# Mutations in a minibinder against a Methylobacterium DUF6894 protein

The target is a DUF6894 domain-containing protein from Methylobacterium.

Target sequence: MPHYFIDLHDGAHHIQDKEGFEAANPDVARERVVGIMSAVAQGFQADADHQHCVAAVRDESGTVLFRARLSLNFDAAE

Starting binder sequence: SKEKLYWFRFSLPLEHNGKEVGRLSVSFLKPKNSKTPHIASTVGTLNGKRSLMILVVKENKIESAEVIEIEDQ

The predicted pose of the binder on its target:
Amino acid sequence: MPHYFIDLHDGAHHIQDKEGFEAANPDVARERVVGIMSAVAQGFQADADHQHCVAAVRDESGTVLFRARLSLNFDAAE
Amino acid sequence: SKEKLYWFRFSLPLEHNGKEVGRLSVSFLKPKNSKTPHIASTVGTLNGKRSLMILVVKENKIESAEVIEIEDQ
Repeated sequence: MPHYFIDLHDGAHHIQDKEGFEAANPDVARERVVGIMSAVAQGFQADADHQHCVAAVRDESGTVLFRARLSLNFDAAE
Repeated sequence: SKEKLYWFRFSLPLEHNGKEVGRLSVSFLKPKNSKTPHIASTVGTLNGKRSLMILVVKENKIESAEVIEIEDQ
């Protein structure tokens, strides 16, 4: 079964996925990254006006297959 | 006498080979740090599948974020 990794990057921190996971195909791996981004969004703190995180899905060769970008912004309306 | 309002903007683009293949985005106005929960939802495409996203935001924090695949028509 194909093995994939999901690395997280927020501009200041990089979390490399060393364990990875098995998935039947790239579509299943993409679904996993969406779930991870939902969890990341719930961890964003109110003390910053701009927050982002990038999840990169890569295969065993190190090739990045997909990226999901998450942005949260609080901007004064006036 | 009005409270200062802020745009809350959330976006989740998905890219494959440098091309955008899906996106969920929602924006709304709220007072900063409001104790009243704000519930927002949007429908978009993620990875070729129609998806509903439901956000509950309280005090400038995402209290919950749920993404649900929905059937195509």

Every structure and outcome described here is computed, and none is measured.

1. The first mutant changes the binder from E to I at position 15 and from A to Q at position 65. E15, in strand 1, pairs its backbone with target R67 and forms a salt bridge with target R69, while A65, in strand 5, only grazes target S38 and Q42. Predicted affinity is far lower than for the starting design. The mutant has no reliable bound structure. Losing the salt bridge or crowding the target helix could be responsible, but the two mutations cannot be judged separately.

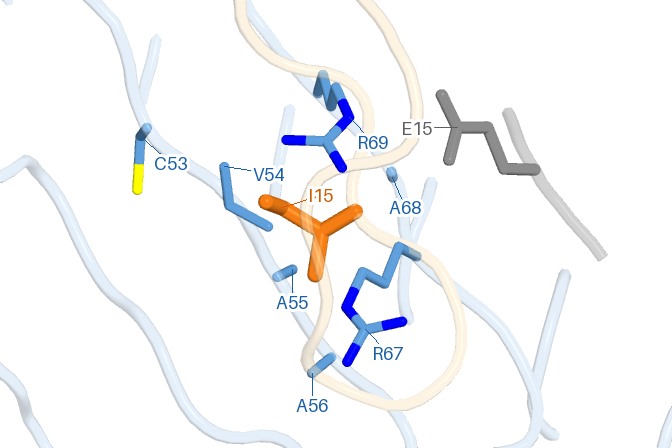
E to I at binder position 15, laid onto the earlier pose near target R67, A68 and R69, with the old side chain gray, the new one orange and target residues blue. Throughout, dashed lines are the polar contacts of just the one model drawn; the text counts only contacts that most of the models share.

2. K goes to F at position 61, in strand 5, where the lysine makes only glancing contact with target Q42 and F44. The mutation is expected to reduce affinity relative to the starting design. Its binding geometry is uncertain, leaving the loss unexplained, although a nearby target phenylalanine is evidently no guarantee of useful aromatic packing.

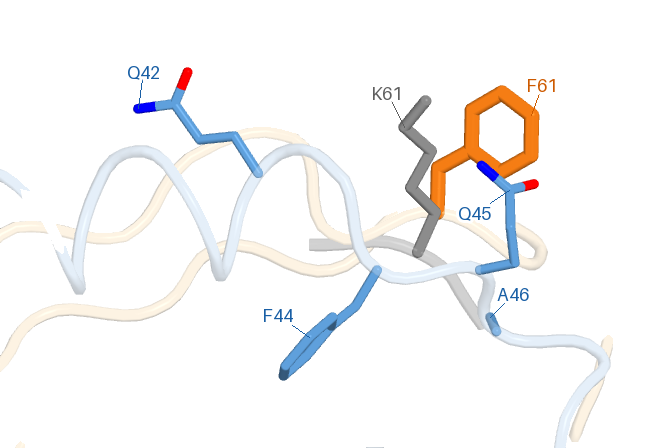
K to F at binder position 61, with target Q42, F44, Q45 and A46.

3. Two strand 1 residues change together, F to Y at position 10 and L to Y at position 12. F10 rests against target A41, L70 and L72, and L12 against target M37 and L70. The result is a large predicted loss, with no dependable placement of the binder. Both sites face nonpolar side chains, so the likely cost is extra bulk or a hydroxyl group buried without a partner, at either position or both.

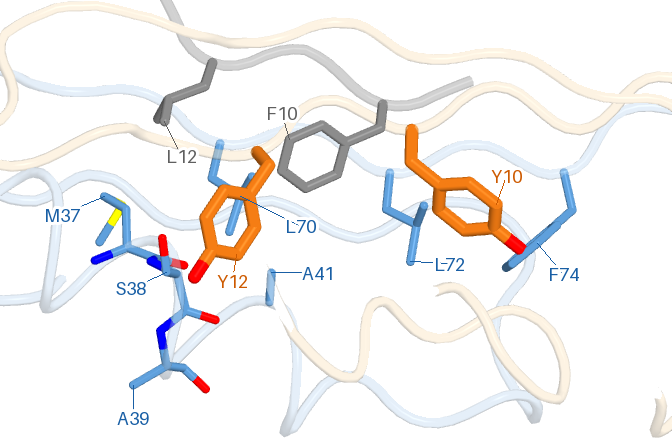
F to Y at binder position 10 and L to Y at position 12, overlaid on the earlier pose near target M37, A41, L70 and L72.

4. This mutant takes V to W at position 67, a strand 5 site in contact with V34 of the target helix. It is a much poorer predicted binder than the starting design. No trustworthy complex emerges, but the indole ring is plausibly too large for the space between strand and helix.

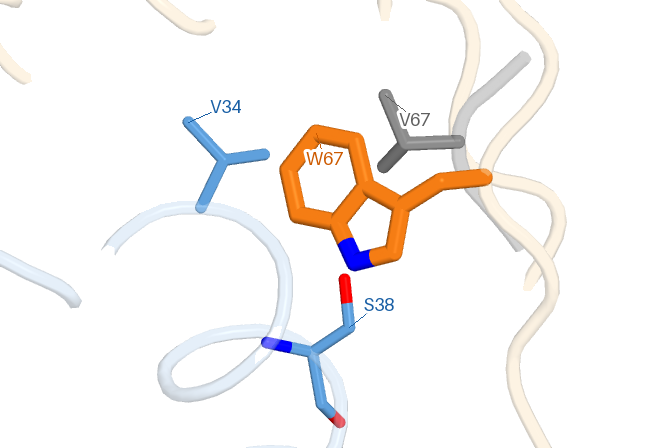
V to W at binder position 67, placed on the earlier pose beside target V34 and S38.

5. In a binder loop, N goes to L at position 60. The asparagine lies against target A46 and F74. The change is predicted to destabilize the complex greatly, and the leucine's contacts cannot be assigned. Nonpolar neighbours would seem to suit leucine, so the cause may lie in the loop itself, since asparagine can adopt backbone conformations that leucine disfavors.

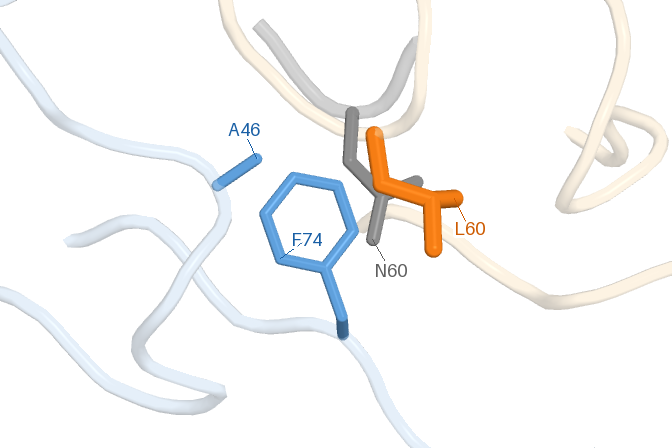
N to L at binder position 60, superimposed on the earlier pose with target A46 and F74.

6. The mutation is E to P at position 69, in strand 5, where the glutamate sits near the like charge of target E31. A large predicted loss follows, and the starting design remains the running best. The bound arrangement is unresolved. Proline lacks an amide hydrogen and restricts the backbone, so distortion of this strand may outweigh any relief of repulsion.

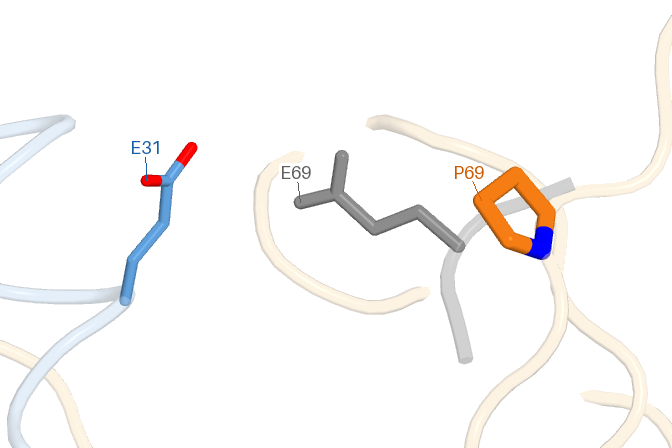
E to P at binder position 69, laid onto the earlier pose next to target E31.

7. F to L at position 10 is combined with V to I at position 67. F10 touches target A41, L70 and L72, and V67 touches target V34. Predicted affinity is far higher, and this mutant becomes the running best. L10 keeps target L70 and L72 but gives up A41, I67 stays on target V34, and binder I62 leaves target L72. The predicted gain probably reflects better shape matching, with less bulk at one site and slightly more at the other, though neither mutation can be credited alone.

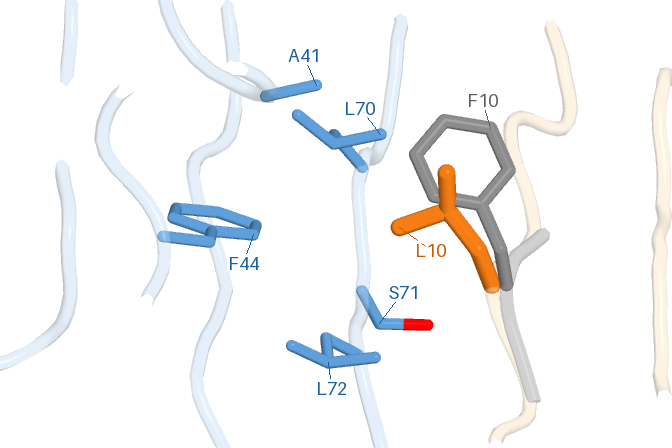
F to L at binder position 10, among target A41, F44, L70, S71 and L72.

8. On this new background, N goes to D at position 47. The loop asparagine lies against target R30 and hydrogen bonds to it. The mutation is expected to reduce affinity sharply, and there is no reliable structure to explain why. Aspartate could pair with arginine, but the acidic target residues D27 and E31 are also nearby, so the value of a negative charge may depend on exactly how the loop sits.

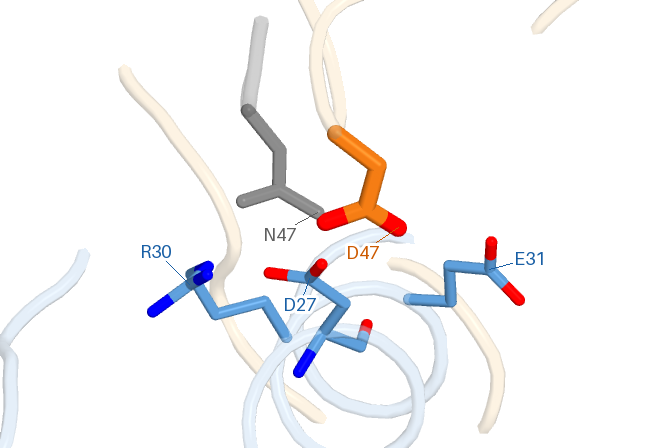
N to D at binder position 47, overlaid on the earlier pose with target D27, R30 and E31.

9. The mutations are K to Y at position 49 and I to L at position 62. In the running best, K49 in strand 4 has no persistent target contact, while I62 in strand 5 meets target A41 and Q42. This mutant is a poorer predicted binder. Y49 reaches target R30, but L62 retains only target A41, and binder N60 loses target A46. The differently branched leucine may fit the helix less well, although the tyrosine could also contribute.

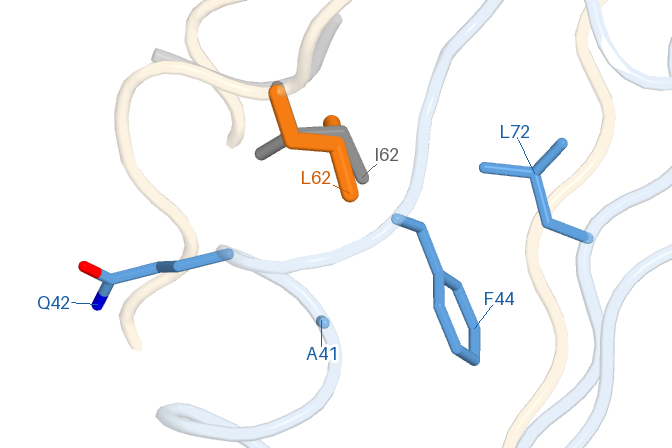
I to L at binder position 62, with target A41, Q42, F44 and L72.

10. L goes to E at position 10, where the leucine nestles against target L70 and L72. Predicted affinity is much lower than for the running best. Although the mutant cannot be placed with confidence, a likely reason is that a carboxylate must shed water to enter this nonpolar site and finds no countercharge there.

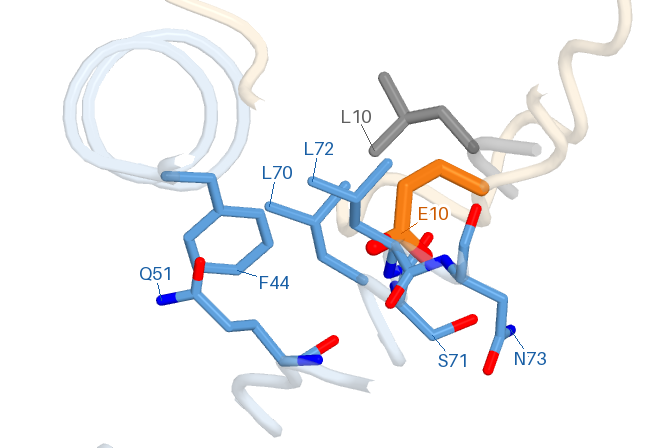
L to E at binder position 10, set on the earlier pose near target F44, Q51, L70 and L72.

11. This mutant pairs L to W at position 12 with N to Q at position 47. L12 contacts target M37 and L70, and N47 hydrogen bonds to target R30. The pair is predicted to destabilize the complex. W12 keeps both partners, but Q47 trades target R30 for F66, binder L46 loses target V34, and binder K49 approaches the like charge of target R30. Either larger side chain might displace the loop from the target helix.

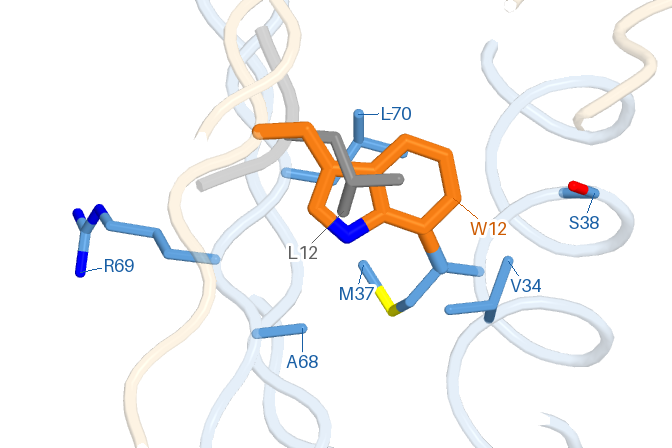
L to W at binder position 12, with target V34, M37, S38 and L70.

12. F to A at position 8 accompanies E to K at position 66. F8, in strand 1, leans on target L72 and F74, whereas E66, in strand 5, has no lasting partner on the target. The predicted loss is large, and no well-defined complex results. Removing most of a hydrophobic side chain from the interface is the readier explanation, but an effect of the charge reversal cannot be excluded.

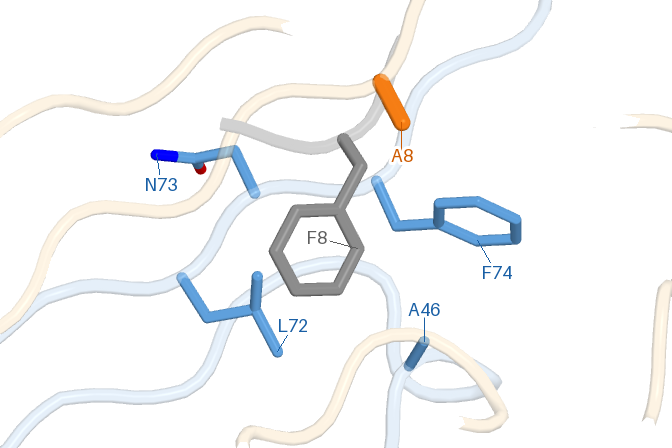
F to A at binder position 8, laid onto the earlier pose near target A46, L72, N73 and F74.

13. P goes to T at position 13, in strand 1. The proline rests on target R69 and shares a backbone hydrogen bond with it. The mutation is expected to enhance affinity and is carried into the running best. T13 keeps the backbone bond without the packing, while binder H16 loses target F66 and binder N60 loses target A46. These contacts do not explain the improvement, which may come from threonine's strong preference for a β-strand conformation.

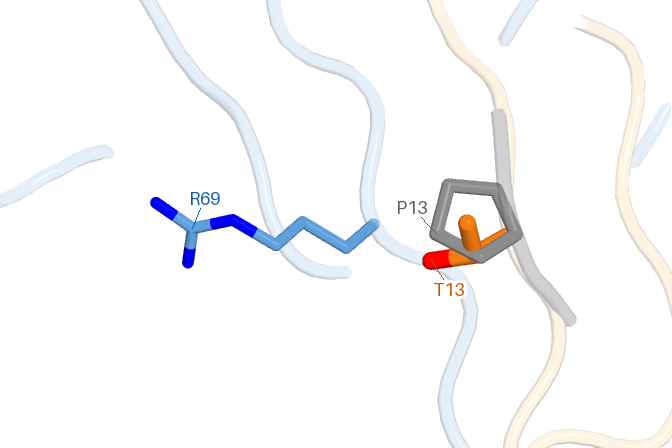
P to T at binder position 13, beside target R69.

14. F to L at position 8 is made together with N to D at position 47. In the running best, F8 contacts target A46, L72 and F74, while N47 hydrogen bonds to target D27 and lies against target R30. Predicted affinity is higher, and both mutations are kept. L8 retains target L72 and F74, and D47 forms a salt bridge with target R30. Binder L14 and H16 gain contact with target F66, and binder N17 pairs its backbone with target L65. In exchange, binder N60, I62 and A65 lose interactions with target A46, A41 and S38, respectively. Since the same aspartate alone gives a large predicted loss in mutant 8, its effect appears to depend on context, perhaps because L8 or T13 alters how the binder is seated.

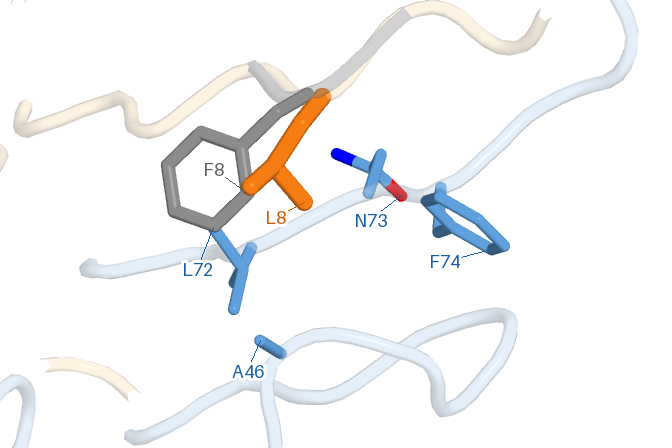
F to L at binder position 8, with target A46, L72, N73 and F74.

15. Adjacent residues change, R to H at position 9 and L to F at position 10. R9 pairs its backbone with target N73, and L10 now touches target F44, L70 and L72. The outcome is a predicted loss. H9 adds packing against target N73 and a hydrogen bond to target D75, while F10 exchanges target F44 for A41. Binder N60 regains its backbone bond to target A46, but binder A65 and I67 lose interactions with the target helix, and binder D47 and K49 approach like charges. The larger ring may push strand 5 from the helix, which agrees with mutant 7, though neither mutant isolates position 10.

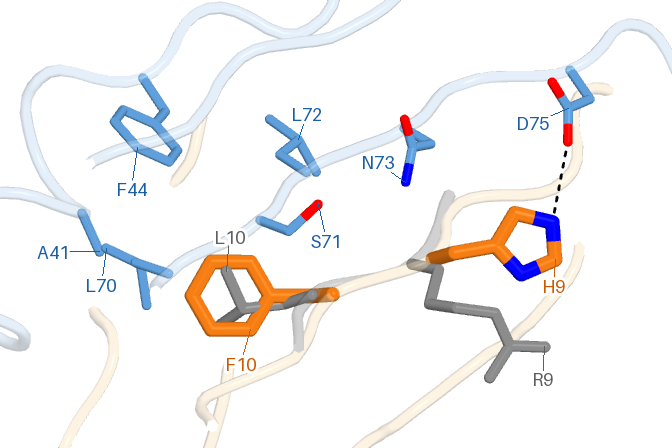
R to H at binder position 9 and L to F at position 10, with target A41, F44, L70, L72, N73 and D75.

16. K goes to R at position 49, where the lysine just brushes target R30. Predicted affinity is essentially unchanged, and the running best keeps its lysine. R49 lies against target R30, bringing two positive charges together, so added packing and repulsion may roughly cancel.

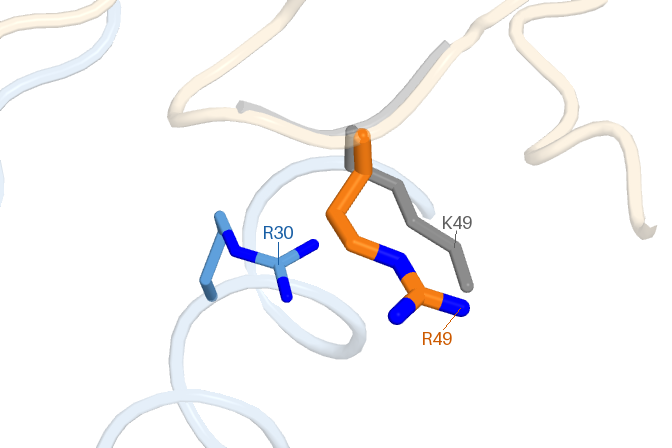
K to R at binder position 49, next to target R30.

17. The mutation is R to Y at position 9, whose arginine meets target N73 through a backbone hydrogen bond. The mutant is about as good a predicted binder as the running best and is not carried forward. Y9 makes the same bond, suggesting that the main chain does most of the work at this position.

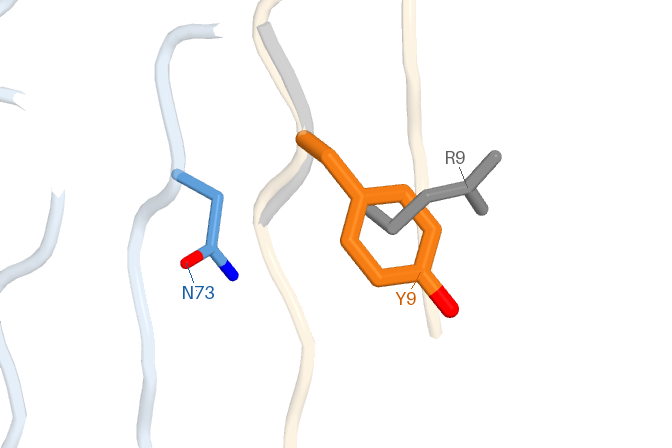
R to Y at binder position 9, beside target N73.

18. K to V at position 30 is combined with L to G at position 46. K30, in strand 2, lightly touches target F74, and L46, in strand 3, skims target R30 and V34. The pair is predicted to destabilize the complex strongly. Neither new residue holds a target contact. Binder L14 loses target R30 and F66, binder K49 presses against the like-charged target R30, and binder L8 gains target A46. Glycine may loosen the sheet that supports the interface, although its effect cannot be separated from that of the valine.

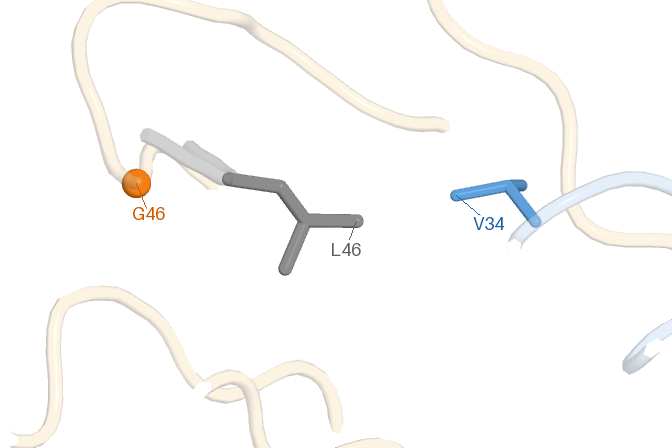
L to G at binder position 46, with target V34.

The best design overall is mutant 14, a far better predicted binder than the starting design, with a confidently modelled interface. It carries F to L at positions 8 and 10, P to T at position 13, N to D at position 47 and V to I at position 67.

Final binder sequence: SKEKLYWLRLSLTLEHNGKEVGRLSVSFLKPKNSKTPHIASTVGTLDGKRSLMILVVKENKIESAEIIEIEDQ

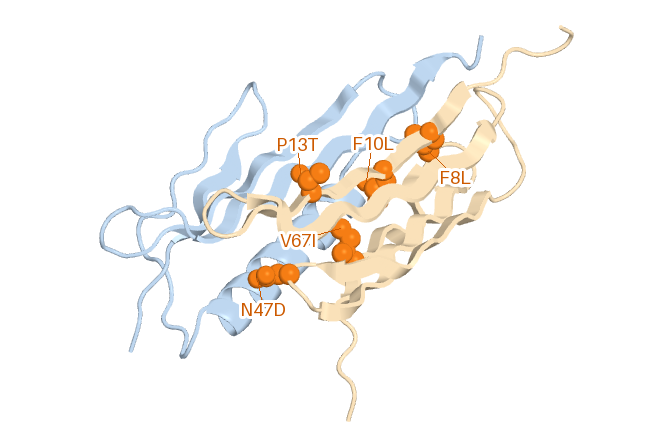
The whole final complex, with the target pale blue, the binder pale orange and the side chains that differ from the start as orange spheres.

The predictions favor a binder that extends the target's β-sheet, with alternate binder residues from 5 to 17 pairing their backbones along the target from A77 back to L65. Among these, threonine is preferred to proline at position 13, position 9 accepts arginine or tyrosine, and E15 adds a salt bridge to target R67. The intervening side chains supply the hydrophobic contact. Leucines at binder positions 8, 10, 12 and 14, flanked by Y6 and H16, cover a target surface that includes M37, F44, F66, L70, L72 and F74.

Against the target helix and the loop after it, the predictions favor compact nonpolar side chains in strand 5, as in binder I62, A65 and I67. Binder position 47 is best served by a short polar partner for target R30, with aspartate favored only alongside L8 and T13.

The clearest things to avoid in the binder, each a predicted loss by itself, are glutamate at position 10, leucine at 60, phenylalanine at 61, tryptophan at 67 and proline at 69. Paired mutations argue less directly against aromatic rings at 10 and 12, alanine at 8, isoleucine at 15 and glycine at 46. Overall, the predictions favor a well-supported pairing strand and medium-sized hydrophobic side chains over added bulk.